# A nanobody against a DUF448 protein from Helicobacter saguini

The target, a DUF448 domain-containing protein: MRTCIACRKKELQKSLIRLKIEKKIRLYNGFGRSFYLCKECLNSDNSLKSLKKIAKSNDVSEQLKEIREICQQL

The starting nanobody: QVQLQESGGGSVQAGGSLRLSCVASGSIGVIVDADWYRQAPGKQRELVAGISFRGGAYYGDFVKGRFTISRDNAKNTVYLQMDSLKPEDTAVYYCAAEVLTESYELHSYWGHGTQVTVSS

The predicted pose of the binder on its target:
Amino acid sequence: MRTCIACRKKELQKSLIRLKIEKKIRLYNGFGRSFYLCKECLNSDNSLKSLKKIAKSNDVSEQLKEIREICQQL
Amino acid sequence: QVQLQESGGGSVQAGGSLRLSCVASGSIGVIVDADWYRQAPGKQRELVAGISFRGGAYYGDFVKGRFTISRDNAKNTVYLQMDSLKPEDTAVYYCAAEVLTESYELHSYWGHGTQVTVSS
Repeated sequence: MRTCIACRKKELQKSLIRLKIEKKIRLYNGFGRSFYLCKECLNSDNSLKSLKKIAKSNDVSEQLKEIREICQQL
Repeated sequence: QVQLQESGGGSVQAGGSLRLSCVASGSIGVIVDADWYRQAPGKQRELVAGISFRGGAYYGDFVKGRFTISRDNAKNTVYLQMDSLKPEDTAVYYCAAEVLTESYELHSYWGHGTQVTVSS
């Protein structure tokens, strides 16, 4: 069980998108510190406040666009 | 398990063309970033080309406009169009990619390679 960083709900780890900060928000690649985001929060604006704090950036919405596109291909 | 599979290799005369394909097989996985490498016998493996999910491409210096990397995200496939082939291009060509798996994180994979042989 892992916690979505935005809505704080606990879900199975395999049900959450695993992300990292490396200059910007990116999909986790096996290295470094990671965090988790549920699918609902990835696809809505309710994640932005929490992610702006973690990324220390105001352009989080743009950073998530590519991640949303990649996840939609699954 | 996810495996990358190359196809499209073969033998051609110098000046000819080949198109290589790379697709993720097995369980569902999305190719995110991908590269083509090549290795001739007795030589070090070298980068040929790479492509990002959105289509940004880069090439090894020896390519000099002769090869084009591309992708079709609907088919989860990466291509290498190889034109103006030279005998020096003879090598095994490998696809390598970061793949988003059903666990929602990236994993790195390599294909088994496809032989390209260019005769003078």

The site combined a target helix, carrying Glu66, Glu69, Ile70, Cys71 and Gln73, with the terminal Leu74 and strands around Arg18 and Leu27. The binder's CDR1 and CDR2 loops met the helix, while CDR3 reached the strands. Numbering is sequential along each chain, with no antibody scheme.

Nobody measured binding here; every structure and effect came from a computational prediction. Each candidate was made from the best design so far, the parent, and compared with it.

## CDR3 and the target's strands

We begin with F53R, L100V and L106Y. The binder's Phe53 had rested on target Glu69, Ile70 and Gln73, its Leu100 on Leu27, Ile70, Cys71 and Leu74, and its Leu106 on Leu27 and Asn29. Predicted affinity worsened sharply. No reliable complex emerged, perhaps because three hydrophobic contacts were disturbed together.

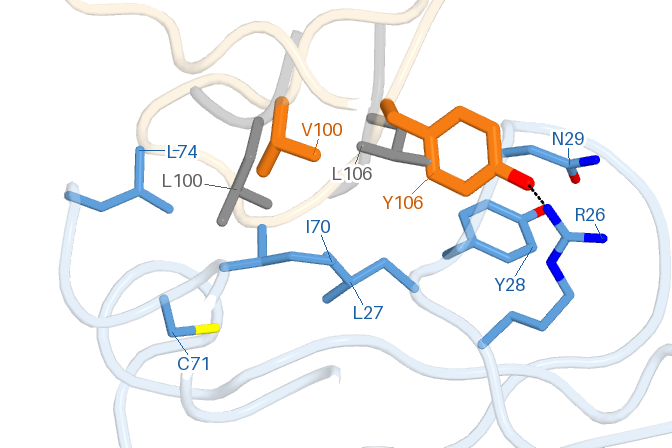
L106Y and L100V near target Leu27 and Ile70, with old side chains gray, new ones orange and target residues blue. Only one of the repeated predictions is pictured each time, with dashes for its possible hydrogen bonds; only those that persist from model to model count as bonds in the text.

Next came T101Q and L106F, replacing a threonine that grazed target Leu74 and the leucine beside target Leu27. This binder was expected to bind less avidly than the parent. The pose shifted: Gln101 had no lasting contact, and Phe106 met target Leu27 and Ile70 without leucine's backbone hydrogen bond to Tyr28. The ring may have fitted poorly there.

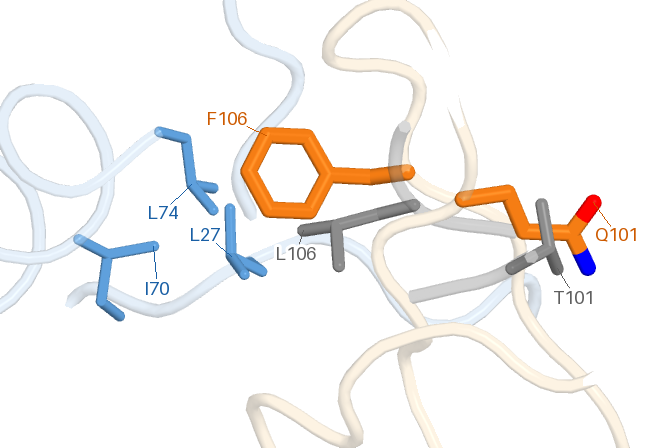
L106F and T101Q near target Leu27, Ile70 and Leu74, with the parent superimposed.

I28R, G29S and S103T changed peripheral residues. The first two had brushed target Leu74, and the third Lys14 and Leu16. The modelled hold tightened, and this candidate became the parent. The binder's Arg28 now donated a hydrogen bond to the backbone of target Leu74. The other two contacts stayed faint, making arginine the likeliest contributor, though it was not isolated.

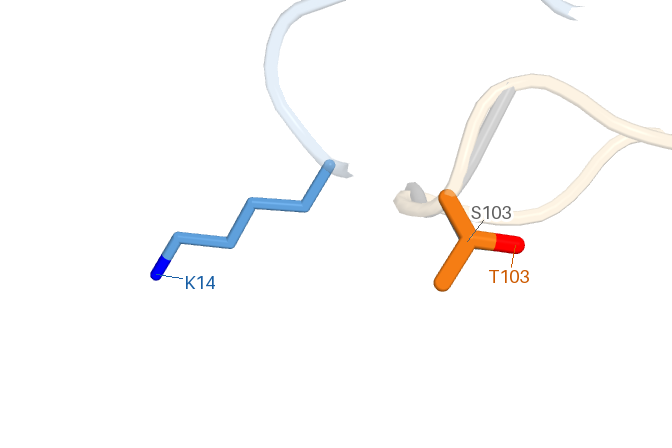
S103T beside target Lys14.

L100F, E105Q and L106A altered both CDR3 leucines flanking target Leu27, plus a glutamate that formed a salt bridge with target Arg18. Computed binding came out far weaker than the parent's. Phe100 kept leucine's partners, but the salt bridge vanished and Ala106 retained only its backbone bond. Lost packing at 106 or crowding at 100 could have been responsible.

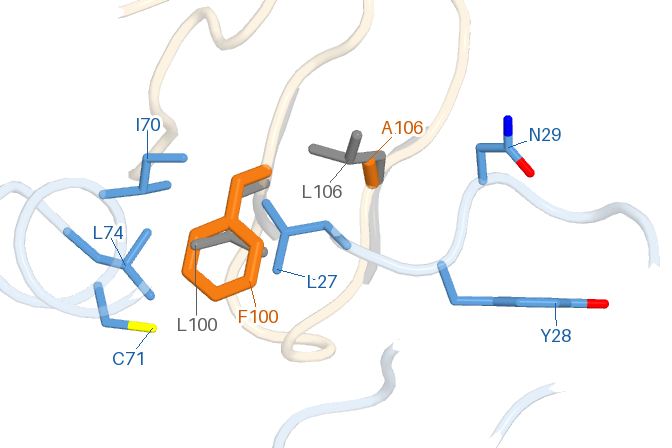
L100F and L106A among target Leu27, Tyr28, Ile70 and Leu74.

Then came Y104W with E105Q. The binder's Tyr104 had lain against target Leu16, Ile17, Lys39, Cys71 and Leu74, its backbone bonded to Arg18, the salt-bridge partner of Glu105. This variant's predicted affinity increased, making it the new parent. Trp104 kept those contacts and added a hydrogen bond to the target's Lys14 backbone, while Gln105 hydrogen-bonded to Arg18. The larger indole, with its NH donor, plausibly suited this pocket, and the salt bridge appeared dispensable.

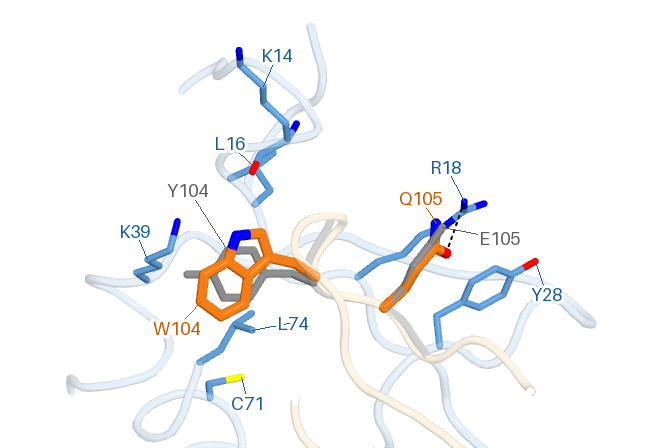
Y104W and E105Q with target Lys14, Leu16, Arg18 and Tyr28.

## The helix face and the rim

V32W, R54N and T103Y came next. The binder's Val32 had touched target Ile70, its Arg54 had packed against Glu66 and paired with Glu69, and its Thr103 had skimmed Leu16. Modelled affinity fell steeply, and no dependable pose was found. Tryptophan may have been too large for valine's place, though the other mutations could also have contributed.

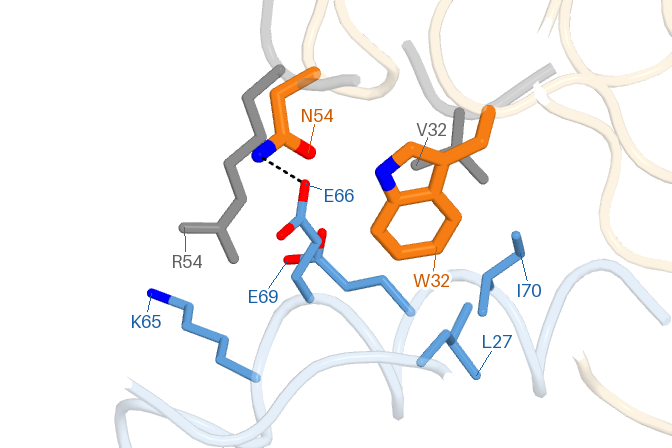
V32W and R54N near target Glu66, Glu69 and Ile70.

Consider S29D, V30D and L106M. The binder's Ser29 had grazed target Leu74, its Val30 had covered Gln73 and Leu74, and its Leu106 had met Leu27 and Asn29. This candidate was predicted to bind much less avidly. Met106 preserved leucine's contacts, but the pose moved, neither aspartate held a partner, and binder Arg28 lost target Leu74. Negative charge probably suited this hydrophobic chain end poorly.

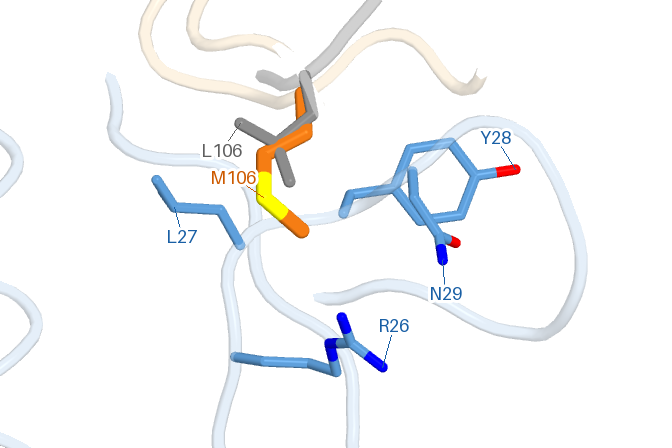
L106M beside target Leu27, Tyr28 and Asn29.

S29L, R54H and Q105Y replaced the serine near target Leu74, the arginine paired with Glu69 and the glutamine bonded to Arg18. The computed grip held about level, so the parent stayed. Leu29 remained marginal, His54 hydrogen-bonded to target Glu69, and Tyr105 lay against target Arg18 and Tyr28. These positions seemed to allow some variety.

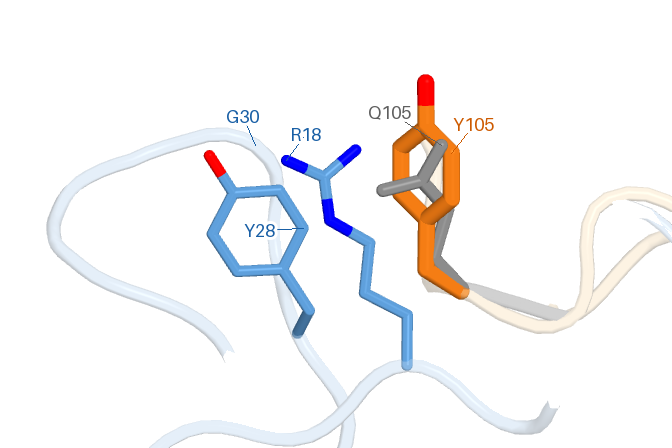
Q105Y beside target Arg18 and Tyr28.

S29P and T103I changed two residues that only brushed the target, at Leu74 and Leu16 respectively. Predicted binding came out far weaker. Pro29 lost its faint contact, and Ile103 grazed target Lys14 and Leu16, which hardly explained the drop. Proline may have distorted CDR1.

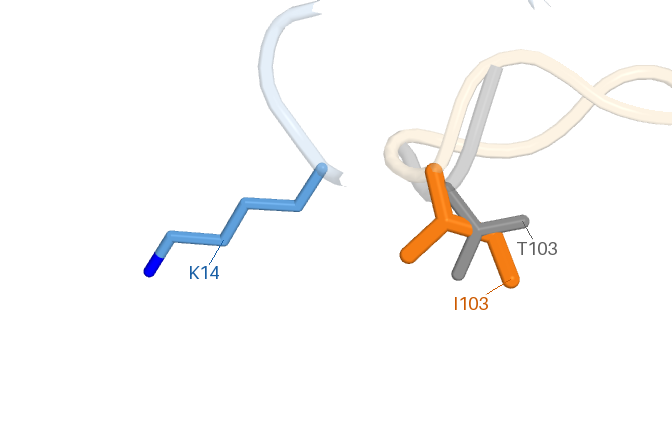
T103I beside target Lys14.

S29N, F53Y and L100E involved that same serine, the phenylalanine on the target helix and the leucine between target Leu27 and Ile70. The variant's expected affinity decreased greatly, with no trustworthy pose. Burying a glutamate among hydrophobic side chains was the most plausible cost.

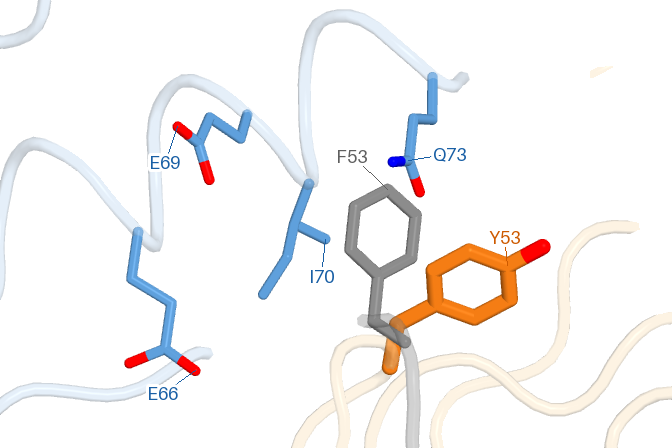
F53Y near target Glu69, Ile70 and Gln73.

F53W, R54K and L100Q revisited the two CDR2 residues over target Glu69 and the leucine in the hydrophobic patch. Computed affinity worsened markedly. The pose shifted, although Trp53 kept phenylalanine's partners and Lys54 kept the salt bridge. Gln100 reached only target Leu74, again suggesting that the patch disfavored polar side chains.

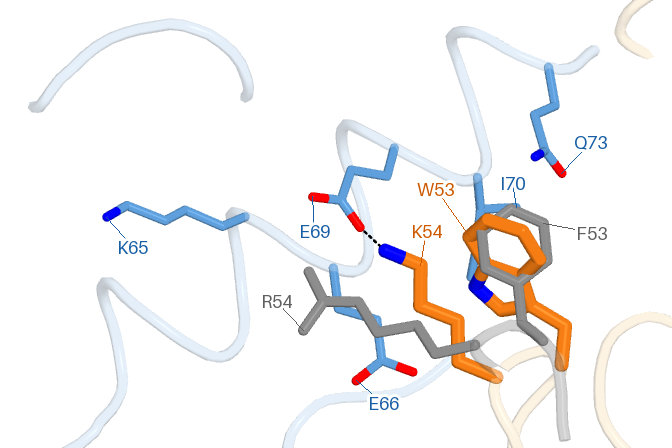
F53W and R54K along target Glu66, Glu69, Ile70 and Gln73.

## Around Lys14, Glu69 and Leu74

S52T changed a residue with no persistent target contact, while W104Y and Q105E reverted the pair bonded to target Lys14 and Arg18. This binder was expected to bind less avidly than the parent. The Arg18 salt bridge returned, the Lys14 hydrogen bond disappeared, and Thr52 stayed out of contact. That supported the tryptophan and glutamine as a pair, without separating them.

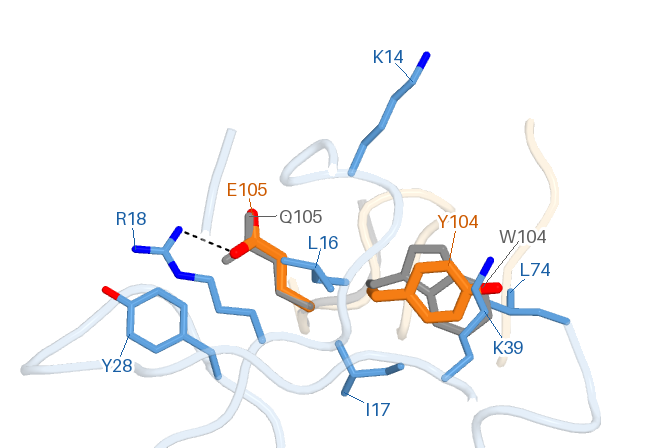
W104Y and Q105E with target Lys14, Arg18 and Tyr28.

Now take V30P, F53Y and E102V. The valine had rested on target Gln73 and Leu74, the phenylalanine on the helix, and the glutamate had skimmed Lys14 and Leu74. The modelled hold loosened. Pro30 and Val102 kept similar contacts, and Tyr53 traded target Glu69 for Glu66 and hydrogen-bonded to Gln73. However, binder Arg28 lost its bond to target Leu74, possibly because proline reshaped the loop.

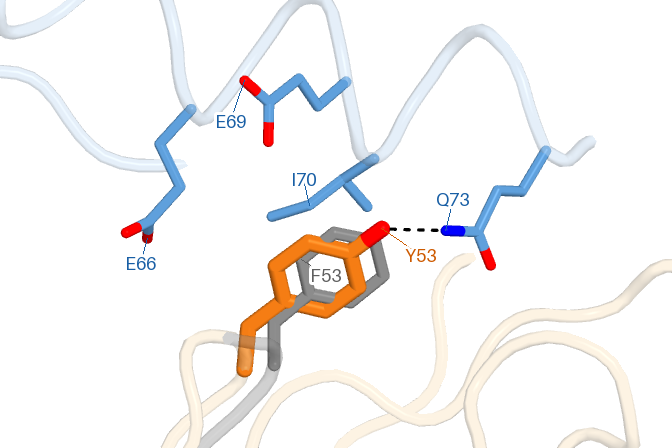
F53Y with target Glu66, Ile70 and Gln73.

R28K and R54K exchanged the arginines that bonded to the target's Leu74 backbone and Glu69 side chain. Predicted binding came out about equal, and the parent was retained. The lysines preserved both interactions, although contact with target Glu66 lapsed. Either long, positive side chain apparently served.

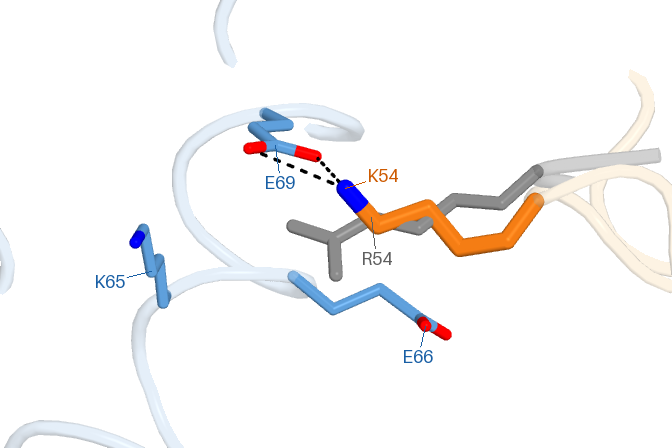
R54K near target Glu66 and Glu69.

V32K and T101L replaced the valine on target Ile70 and the threonine grazing Leu74. The variant's computed affinity decreased sharply. Lys32 still touched target Ile70 and Leu101 remained peripheral, so the contacts explained little. Placing a charge against isoleucine may have been costly.

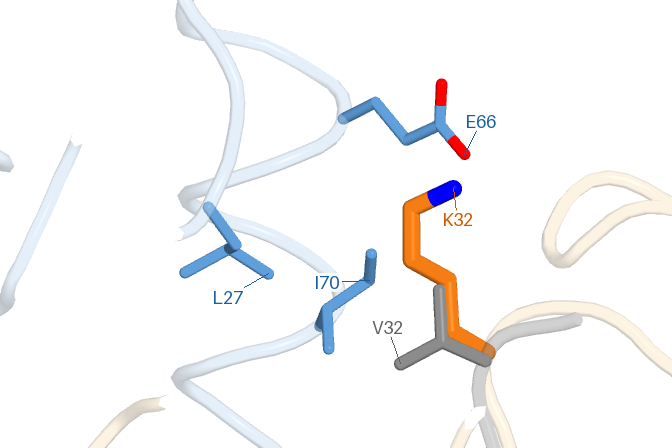
V32K near target Leu27, Glu66 and Ile70.

R54Y and L106A exchanged the arginine paired with target Glu69 and the leucine against Leu27 and Asn29. Predicted affinity worsened. Tyr54 hydrogen-bonded to target Glu69, Ala106 kept only its backbone bond, and binder Trp104 lost target Leu16. Since histidine had been tolerated at 54, the missing leucine packing seemed likelier to matter than the missing charge.

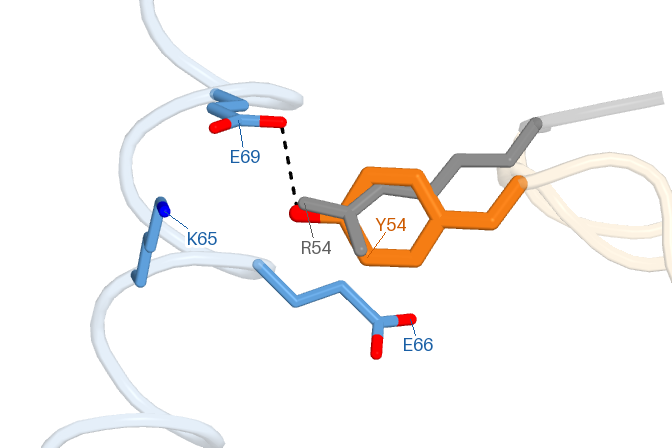
R54Y near target Glu66 and Glu69.

R28A, S29G and F53T shrank the two CDR1 residues beside target Leu74 and the ring on the helix. This binder was expected to bind far less avidly. Ala28 and Gly29 merely brushed target Leu74, and Thr53 reached only Ile70. Losing both a hydrogen bond and broad helix coverage probably accounted for it.

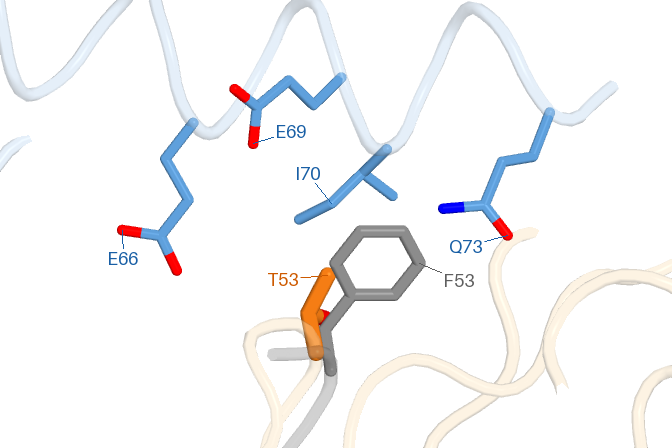
F53T facing target Glu69, Ile70 and Gln73.

S29Y and L106T changed the serine near target Leu74 and the leucine against Leu27 and Asn29. The modelled grip loosened. Tyr29 stayed marginal, while Thr106 added a hydrogen bond to the target's Tyr28 backbone but lost Asn29, and binder Trp104 again lost target Leu16. The extra bond apparently could not replace leucine's packing.

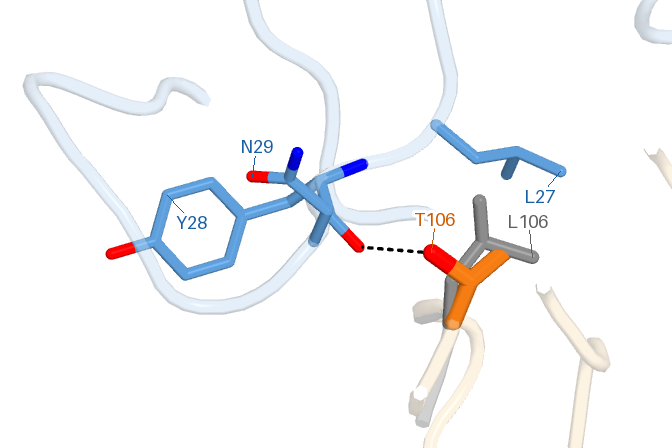
L106T beside target Leu27, Tyr28 and Asn29.

## The interface as a whole

The best design carried I28R, G29S, S103T, Y104W and E105Q, and was predicted to bind far better than the starting nanobody, with a confidently modelled interface.

Its sequence: QVQLQESGGGSVQAGGSLRLSCVASGSRSVIVDADWYRQAPGKQRELVAGISFRGGAYYGDFVKGRFTISRDNAKNTVYLQMDSLKPEDTAVYYCAAEVLTETWQLHSYWGHGTQVTVSS

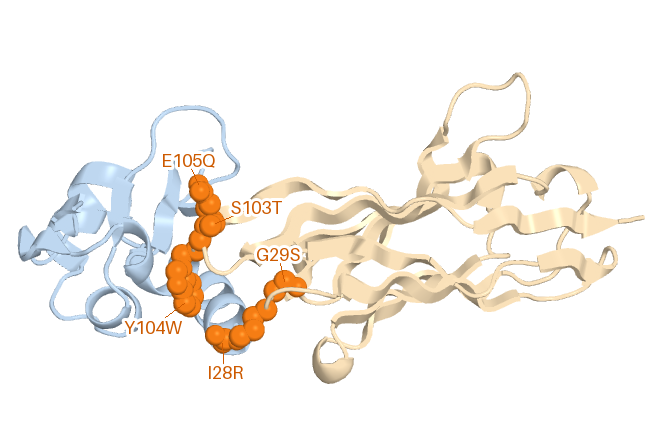
The final complex, with the target pale blue, the binder pale orange and side chains that differ from the start as orange spheres.

So what did this target want? Mutations always came in groups, so single-position preferences remained inferences. The predictions favored a hydrophobic center: binder Leu100 and Leu106 around target Leu27, Val32 and Phe53 on target Ile70, and Val30 against target Gln73 and Leu74. Every candidate that altered one of these fared worse.

Around that center, they favored binder Trp104 reaching the target's Lys14 backbone, together with Gln105 against Arg18, where tyrosine also appeared acceptable. Backbone hydrogen bonds from binder positions 104 and 106 tied CDR3 to target Arg18 and Tyr28. Binder position 28 suited arginine or lysine facing the target's Leu74 backbone, and position 54 suited arginine, lysine or histidine facing Glu69.

The predictions argued against charged or polar side chains in the hydrophobic center, against shrinking or enlarging its residues, and against proline or aspartate at binder positions 29 and 30.